Side-chain requirements of a minibinder against a putative phage head-tail adaptor

The target was a putative phage head-tail adaptor from Selenomonas artemidis, possibly one domain of it: MRYRVTIRRRIQKPDGMGGFSSKWEDVGQLWADVRSPRIREQLAAGTPATELTGEIVTRRGGVEIRRGDQVVEGRHRYEVIDVKPYDLETQCALVREVES

The starting design was a minibinder of 86 residues: NLFSNPAYIRRVLALFDFNEFMDYLPAQGEGDFSFREALDFMREVRRNPAIEFLRLLAAGDKEGALRLGRRLFRRFLRRYRAAAAQ

Computed backbone of the complex, before any changes:
Amino acid sequence: MRYRVTIRRRIQKPDGMGGFSSKWEDVGQLWADVRSPRIREQLAAGTPATELTGEIVTRRGGVEIRRGDQVVEGRHRYEVIDVKPYDLETQCALVREVES
Amino acid sequence: NLFSNPAYIRRVLALFDFNEFMDYLPAQGEGDFSFREALDFMREVRRNPAIEFLRLLAAGDKEGALRLGRRLFRRFLRRYRAAAAQ
Repeated sequence: MRYRVTIRRRIQKPDGMGGFSSKWEDVGQLWADVRSPRIREQLAAGTPATELTGEIVTRRGGVEIRRGDQVVEGRHRYEVIDVKPYDLETQCALVREVES
Repeated sequence: NLFSNPAYIRRVLALFDFNEFMDYLPAQGEGDFSFREALDFMREVRRNPAIEFLRLLAAGDKEGALRLGRRLFRRFLRRYRAAAAQ
């Protein structure tokens, strides 16, 4: 199995009044492997599920995934809780599903 | 010979975009593969790069590199899947 995912990131910008506002922006697309049977089942069936956690693996050298990013596949959104190297060529994002 | 230098080979191989290649394969009608199969192919390419593949990348011939990569990937998959069936 393979999944094409969009990485979204909250970008903070000055609001012109001494504060900040933020918007979600697409920072890139990657091919990914999903290493959670429950998340894999959700993606295949297209059904919503709550509070799923799992791992999403991508090859390094493209978009760098960061904690707080969202990984989006179709209607499903996953928040990146943590990112660590899986090996020299890959990064592993620990994710949990967020409400749509 | 620059292709005898491992550091140079790594720089040349870095010119080959994995996500672009994974977009290219289904666009050519070759979508029957997993992420793991593609990743293991890239490990094989790094371990044992074909000289012509390096030449195409070093020359900036992206389309040539994608076409050759597709041929190499098909041959790799046959061996890879045959080994897994045993």

The site comprised strands and loops of the target, where W31 and V57 lay among the basic R2, R4 and R59, with the acidic D87 and E89 near R59. The binder met it with helices 2 and 3 and their connecting loop. All structures and effects on binding described here were computed, and none was measured in a laboratory. Each step was compared with the best design so far, termed the working design.

Step 1 combined D23R, F33L and R46K. Binder D23 had formed a salt bridge with target R4 and a hydrogen bond to W31, F33 had engaged target R2, and R46 had paired with target E89. The substitutions greatly reduced predicted affinity and were discarded. No reliable pose emerged. Placing a positive charge beside target R4 was a likely cause, though it was not tested alone.

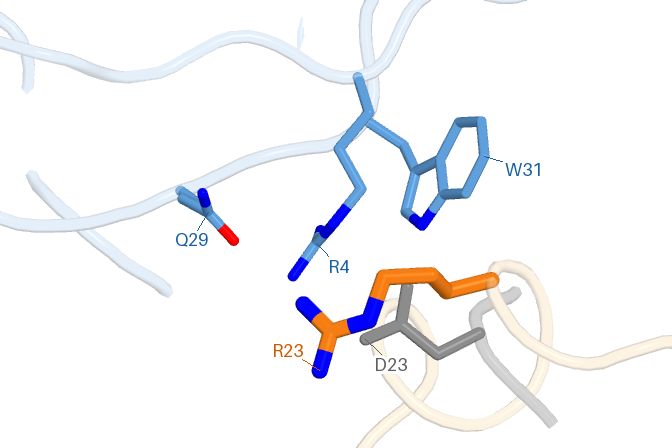
D23R overlaid on the earlier pose near target R4, Q29 and W31, with the old side chain gray, the new one orange and target residues blue. Dashes in these pictures mark polar contacts in a single prediction; the discussion ignores those that don't recur across predictions.

Step 2 introduced N19D, L39D and M42F. Binder N19 had rested on target L30 and W31, hydrogen bonding to the latter's backbone, while L39 had touched target R59 and T90, and M42 the same arginine. By the model's reckoning, the variant was a much stronger binder, and it became the working design. D19 kept the asparagine's contacts, D39 formed a salt bridge with target R59, and F42 lay against that arginine. Offering R59 a countercharge and an aromatic face may have outweighed its new proximity to the like-charged binder R43, but no single edit could be credited.

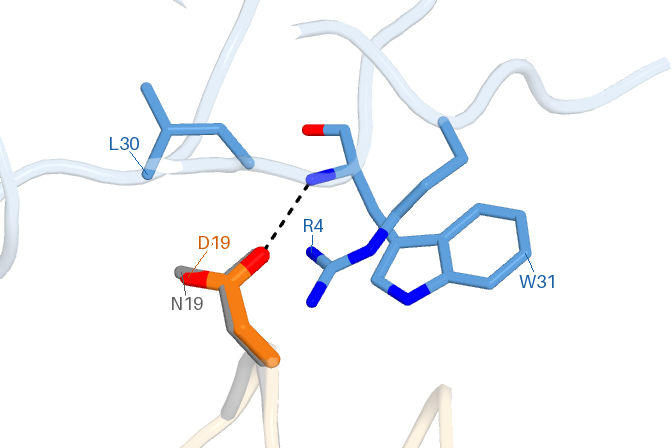
N19D beside target R4, L30 and W31.

Step 3 made F35I, R43T and R46N. Binder F35 had nestled among target R2, W31, A32, D33, V57 and T58, while R43 and R46 had paired with target D87 and E89, respectively. Computed affinity fell sharply, and the working design stood. The binder could not be placed with confidence, perhaps because it had lost a central ring and its partners for the acidic patch together.

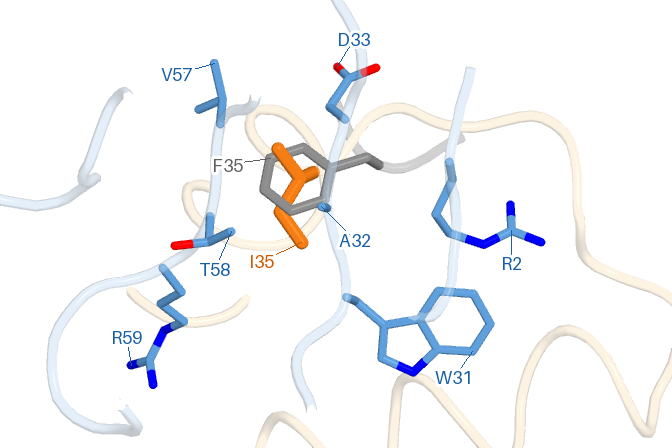
F35I among target R2, W31, A32, D33, V57, T58 and R59.

Step 4 comprised M22H, F33E and F42N. Binder M22 had lain against target R2 and W31, F33 against target R2, and F42 against target R59. With these edits in place, the binder was expected to bind far worse, and they were dropped. Its position was uncertain. Each edit made a nonpolar contact residue polar, which plausibly weakened packing on the tryptophan and arginines.

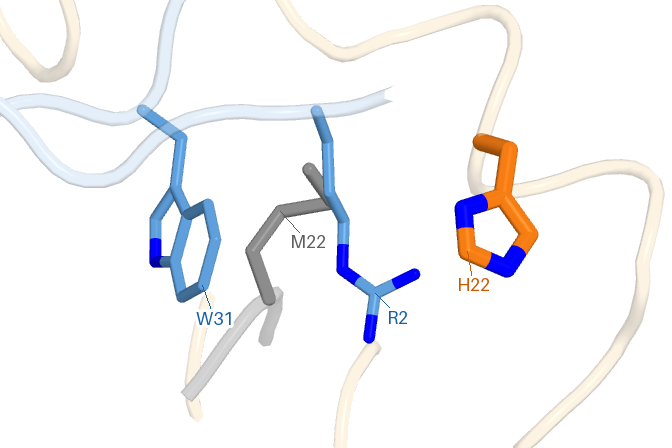
M22H overlaid on the earlier pose near target R2 and W31.

Step 5 tested D19R, F33E and F42Y. Binder D19 had contacted target L30 and W31, and the phenylalanines had covered target R2 and R59. These substitutions severely lowered modelled affinity and were not kept. There was no dependable structure to inspect, although an arginine at position 19 might have been repelled by the basic site.

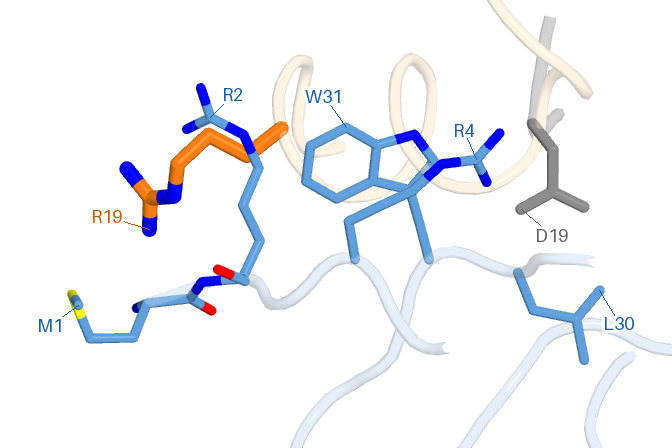
D19R on the earlier pose, with target M1, R2, R4, L30 and W31.

Step 6 brought together M22Q, F35Y and R43F. Binder M22 had touched target R2 and W31, F35 had occupied the patch around target V57, and R43 had bridged to target D87. The model judged the variant a far weaker binder, so it was set aside. Its contacts were unresolved. A poorly accommodated tyrosine hydroxyl, a more polar position 22 or the lost salt bridge could each have contributed.

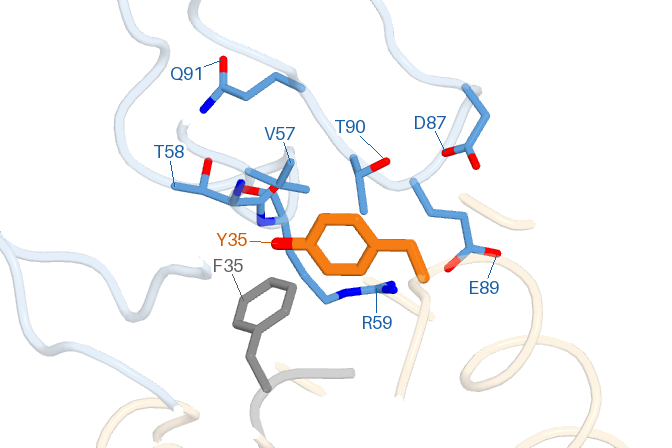
F35Y on the earlier pose, with target V57, T58, R59, D87, E89, T90 and Q91.

Step 7 applied E30K, F42I and R46F. Binder E30 had only grazed target R2, F42 had leaned on target R59, and R46 had paired with target E89. Predicted affinity decreased steeply, leaving the working design unchanged. No clear binding mode was found. A lysine near target R2 may have been unfavorable, as may the loss of the ring or the ion pair.

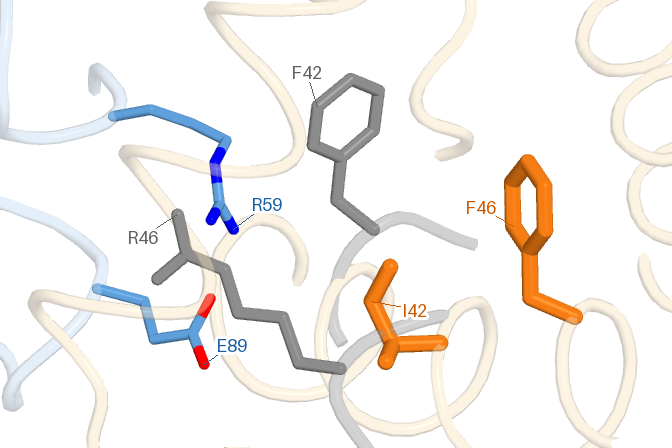
R46F and F42I on the earlier pose near target R59 and E89.

Step 8 altered helix 3 through F35K, D39E and F42L. Binder F35 had sat among target W31, V57 and their neighbors, while D39 and F42 had both held target R59. With these changes, far poorer binding was predicted, and none was retained. The complex was too uncertain to interpret, but a charged lysine seemed ill suited to the closely packed position 35.

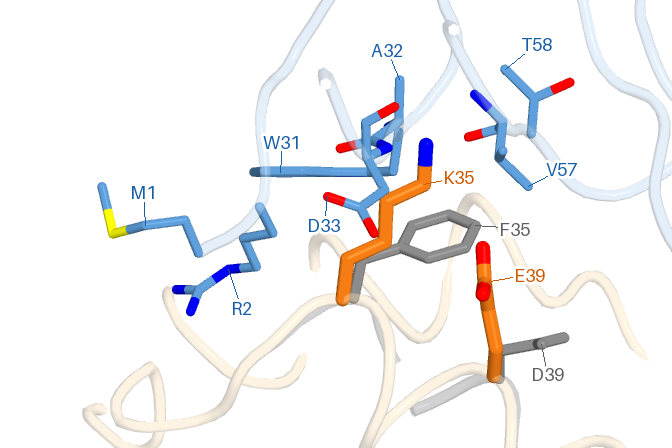
F35K and D39E on the earlier pose, with target M1, R2, W31, A32, D33, V57 and T58.

Step 9 combined E30D, S34P and F42Y. Binder E30 and S34 had brushed the target's N-terminal residues, and F42 had met target R59. The substitutions greatly diminished expected affinity and were rejected. No trustworthy pose resulted. Proline may have distorted a loop that bound through its backbone, although F42Y, shared with step 5, was also suspect.

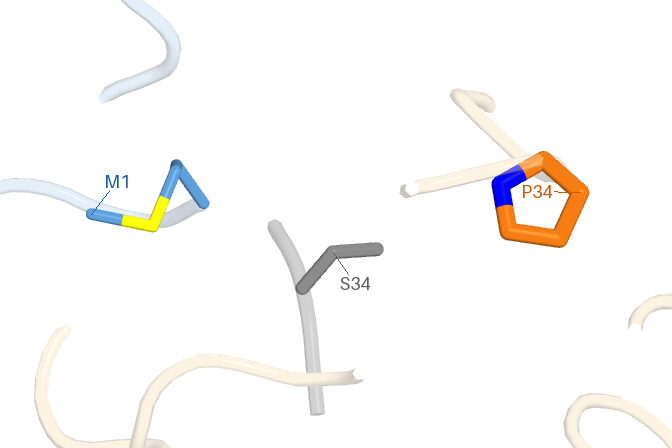
S34P on the earlier pose beside target M1.

Step 10 introduced P26E, G31D and F35W. Binder P26 had scarcely reached target R2, G31 had made a backbone hydrogen bond to it, and F35 had filled the patch around target V57 while bonding to the backbone of target M1. By the model's estimate, this variant was a stronger binder, and it became the working design. E26 formed a salt bridge with target R2 and lay against target W31. D31 preserved its backbone bond to that arginine, and binder E30 gained one. W35 retained the phenylalanine's contacts, reached target R59 and hydrogen bonded to the backbone of target W31. Either better charge complementarity or the larger ring could have explained the gain.

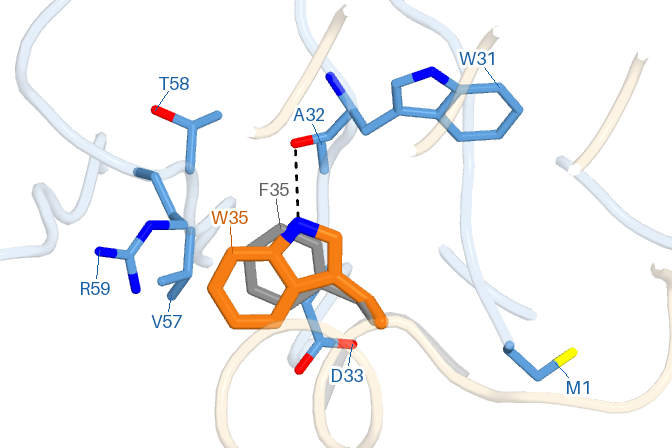
F35W among target M1, W31, A32, D33, V57, T58 and R59.

Step 11 joined the reversion W35F to R36E and L57I. Of these binder positions, only W35 had steadily touched the target, around W31 and V57. Computed affinity was roughly maintained, and the working design stayed. F35 lost the contact with target R59 and the hydrogen bond to target W31 but kept the rest, while E36 and I57 made no lasting contact. This suggested that the previous gain had not depended chiefly on tryptophan.

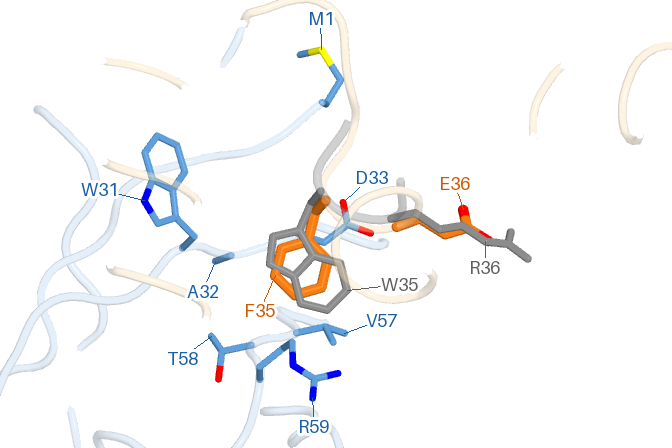
W35F and R36E, with target M1, W31, A32, D33, V57, T58 and R59.

Step 12 made S4E, A7S and M22F. Binder S4 and A7 had lacked stable target contacts, whereas M22 had spanned target R2 and W31. With these edits in place, the binder was predicted to bind worse, and they were abandoned. F22 touched W31 but no longer R2, and the other positions remained disengaged. Flexible methionine probably fitted this space better than a rigid ring, though indirect effects of the other edits remained possible.

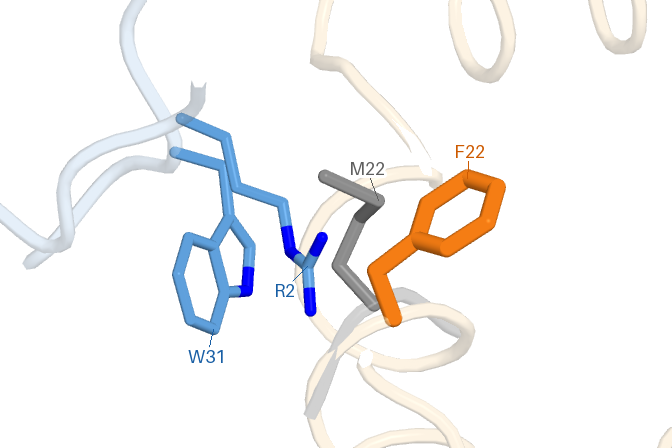
M22F beside target R2 and W31.

Step 13 paired W35F with E52R and A59R, both in binder helix 4. W35 had covered the patch around target V57, and the other two had not consistently reached the target. The substitutions were about neutral for predicted affinity and were not adopted. F35 again kept most of the contacts, and neither new arginine engaged steadily, supporting the inference that either ring sufficed.

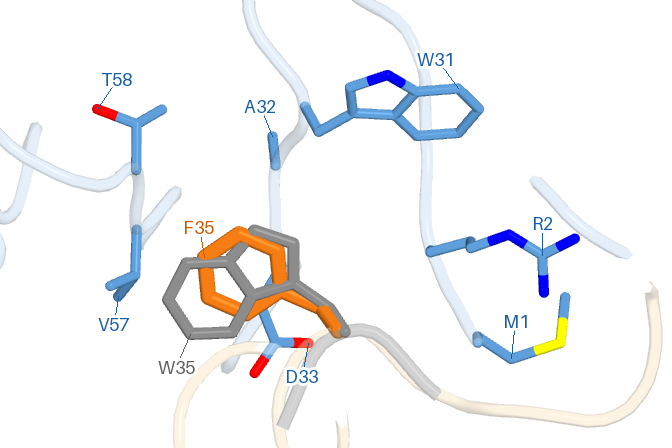
W35F among target M1, R2, W31, A32, D33, V57 and T58.

Step 14 tested F18W, M22I and E30Y. Binder F18 had rested on target R59, M22 on target R2 and W31, and the E30 backbone had bonded to target R2. In the model's assessment, the variant bound far more weakly and was discarded. It had no well-defined placement. Extra bulk at position 18, branching at 22 or lost negative charge at 30 might have been responsible.

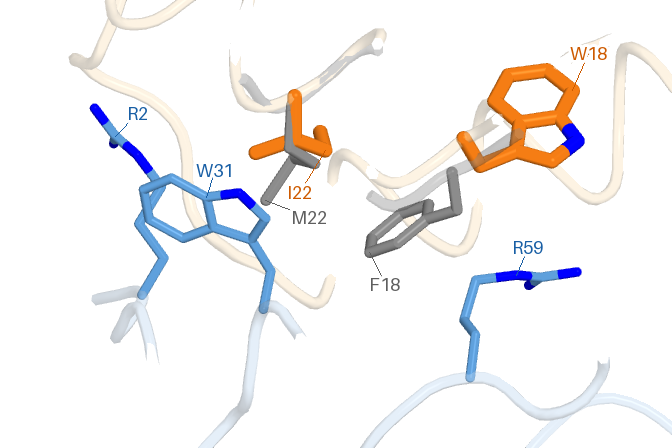
M22I and F18W on the earlier pose near target R2, W31 and R59.

Step 15 comprised E26Y, E30R and R43G. Binder E26 had paired with target R2, E30 had bonded to it through the backbone, and R43 had bridged to target D87 and touched E89. Modelled affinity dropped greatly, and the working design was kept. Y26 still met target W31 and R30 preserved the backbone bond, but the salt bridge to R2 was gone and G43 made no steady contact. The lost ion pairs, with added positive charge near target R2, offered a likely explanation.

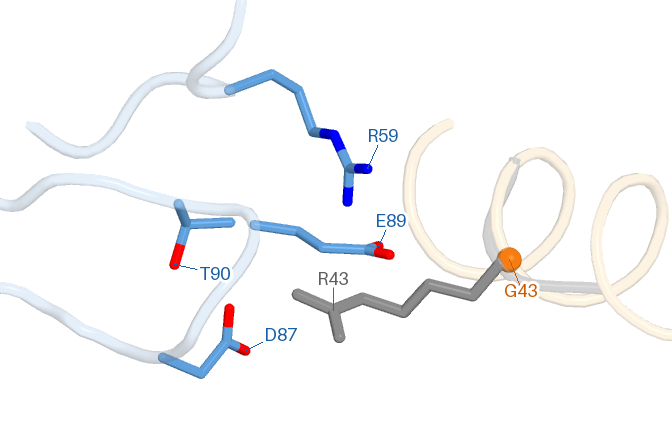
R43G near target R59, D87, E89 and T90.

Step 16 applied F18M, S34N and F42M. Both binder phenylalanines had pressed on target R59, and S34 had lightly touched target M1. With these edits, much worse binding was expected, and they were not carried forward. The pose was unreliable. Because F42M undid part of step 2, the result was consistent with R59 favoring aromatic neighbors, without isolating that effect.

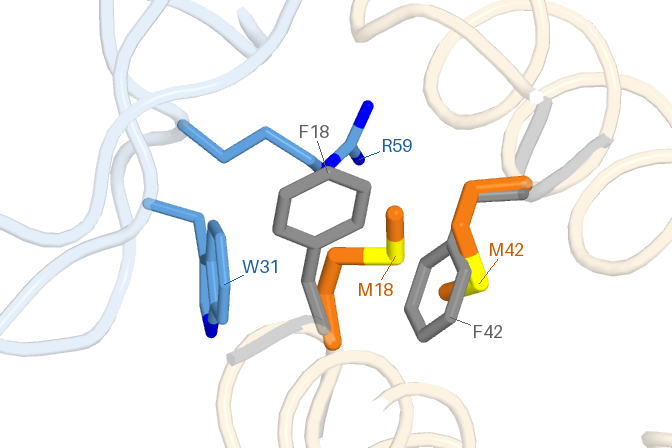
F18M and F42M on the earlier pose near target W31 and R59.

The best design overall came from step 10 and carried N19D, P26E, G31D, F35W, L39D and M42F. Its interface was modelled with confidence, and it was predicted to bind far better than the start.

Its sequence was: NLFSNPAYIRRVLALFDFDEFMDYLEAQGEDDFSWREADDFFREVRRNPAIEFLRLLAAGDKEGALRLGRRLFRRFLRRYRAAAAQ

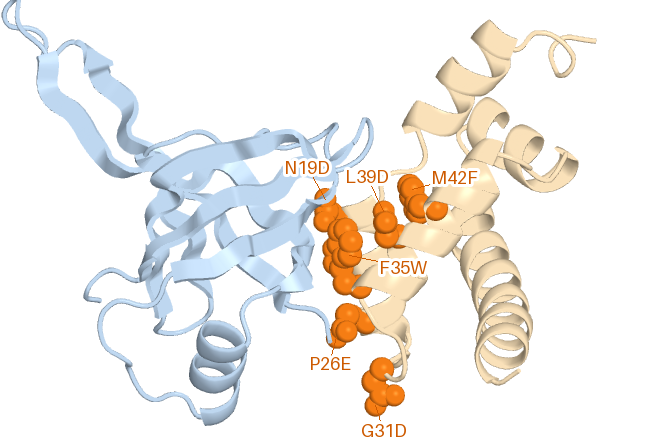
The final complex, with the target pale blue, the binder pale orange and side chains that differ from the start as orange spheres.

Taken together, the predictions favored a binder that met the target's arginines with both acidic and nonpolar side chains. Binder D23 paired with target R4, E26 with target R2, and D39 with target R59. Binder F18 and F42 also lay against R59, while M22 spanned target R2 and W31, and D19 rested on target L30 and W31. The binder loop held R2 through the backbone at positions 30, 31 and 33, with F33 adding packing. Position 35 was about equally well served by phenylalanine or tryptophan, and binder R43 supplied a countercharge for target D87.

The predictions disfavored variants with positive charge at binder positions 19, 23 or 30, isoleucine, lysine or tyrosine at 35, proline at 34, or replacements for F18, M22, F33, F42, R43 or R46. Since every step changed several residues, these preferences were inferred from combinations and remained tentative for any single position.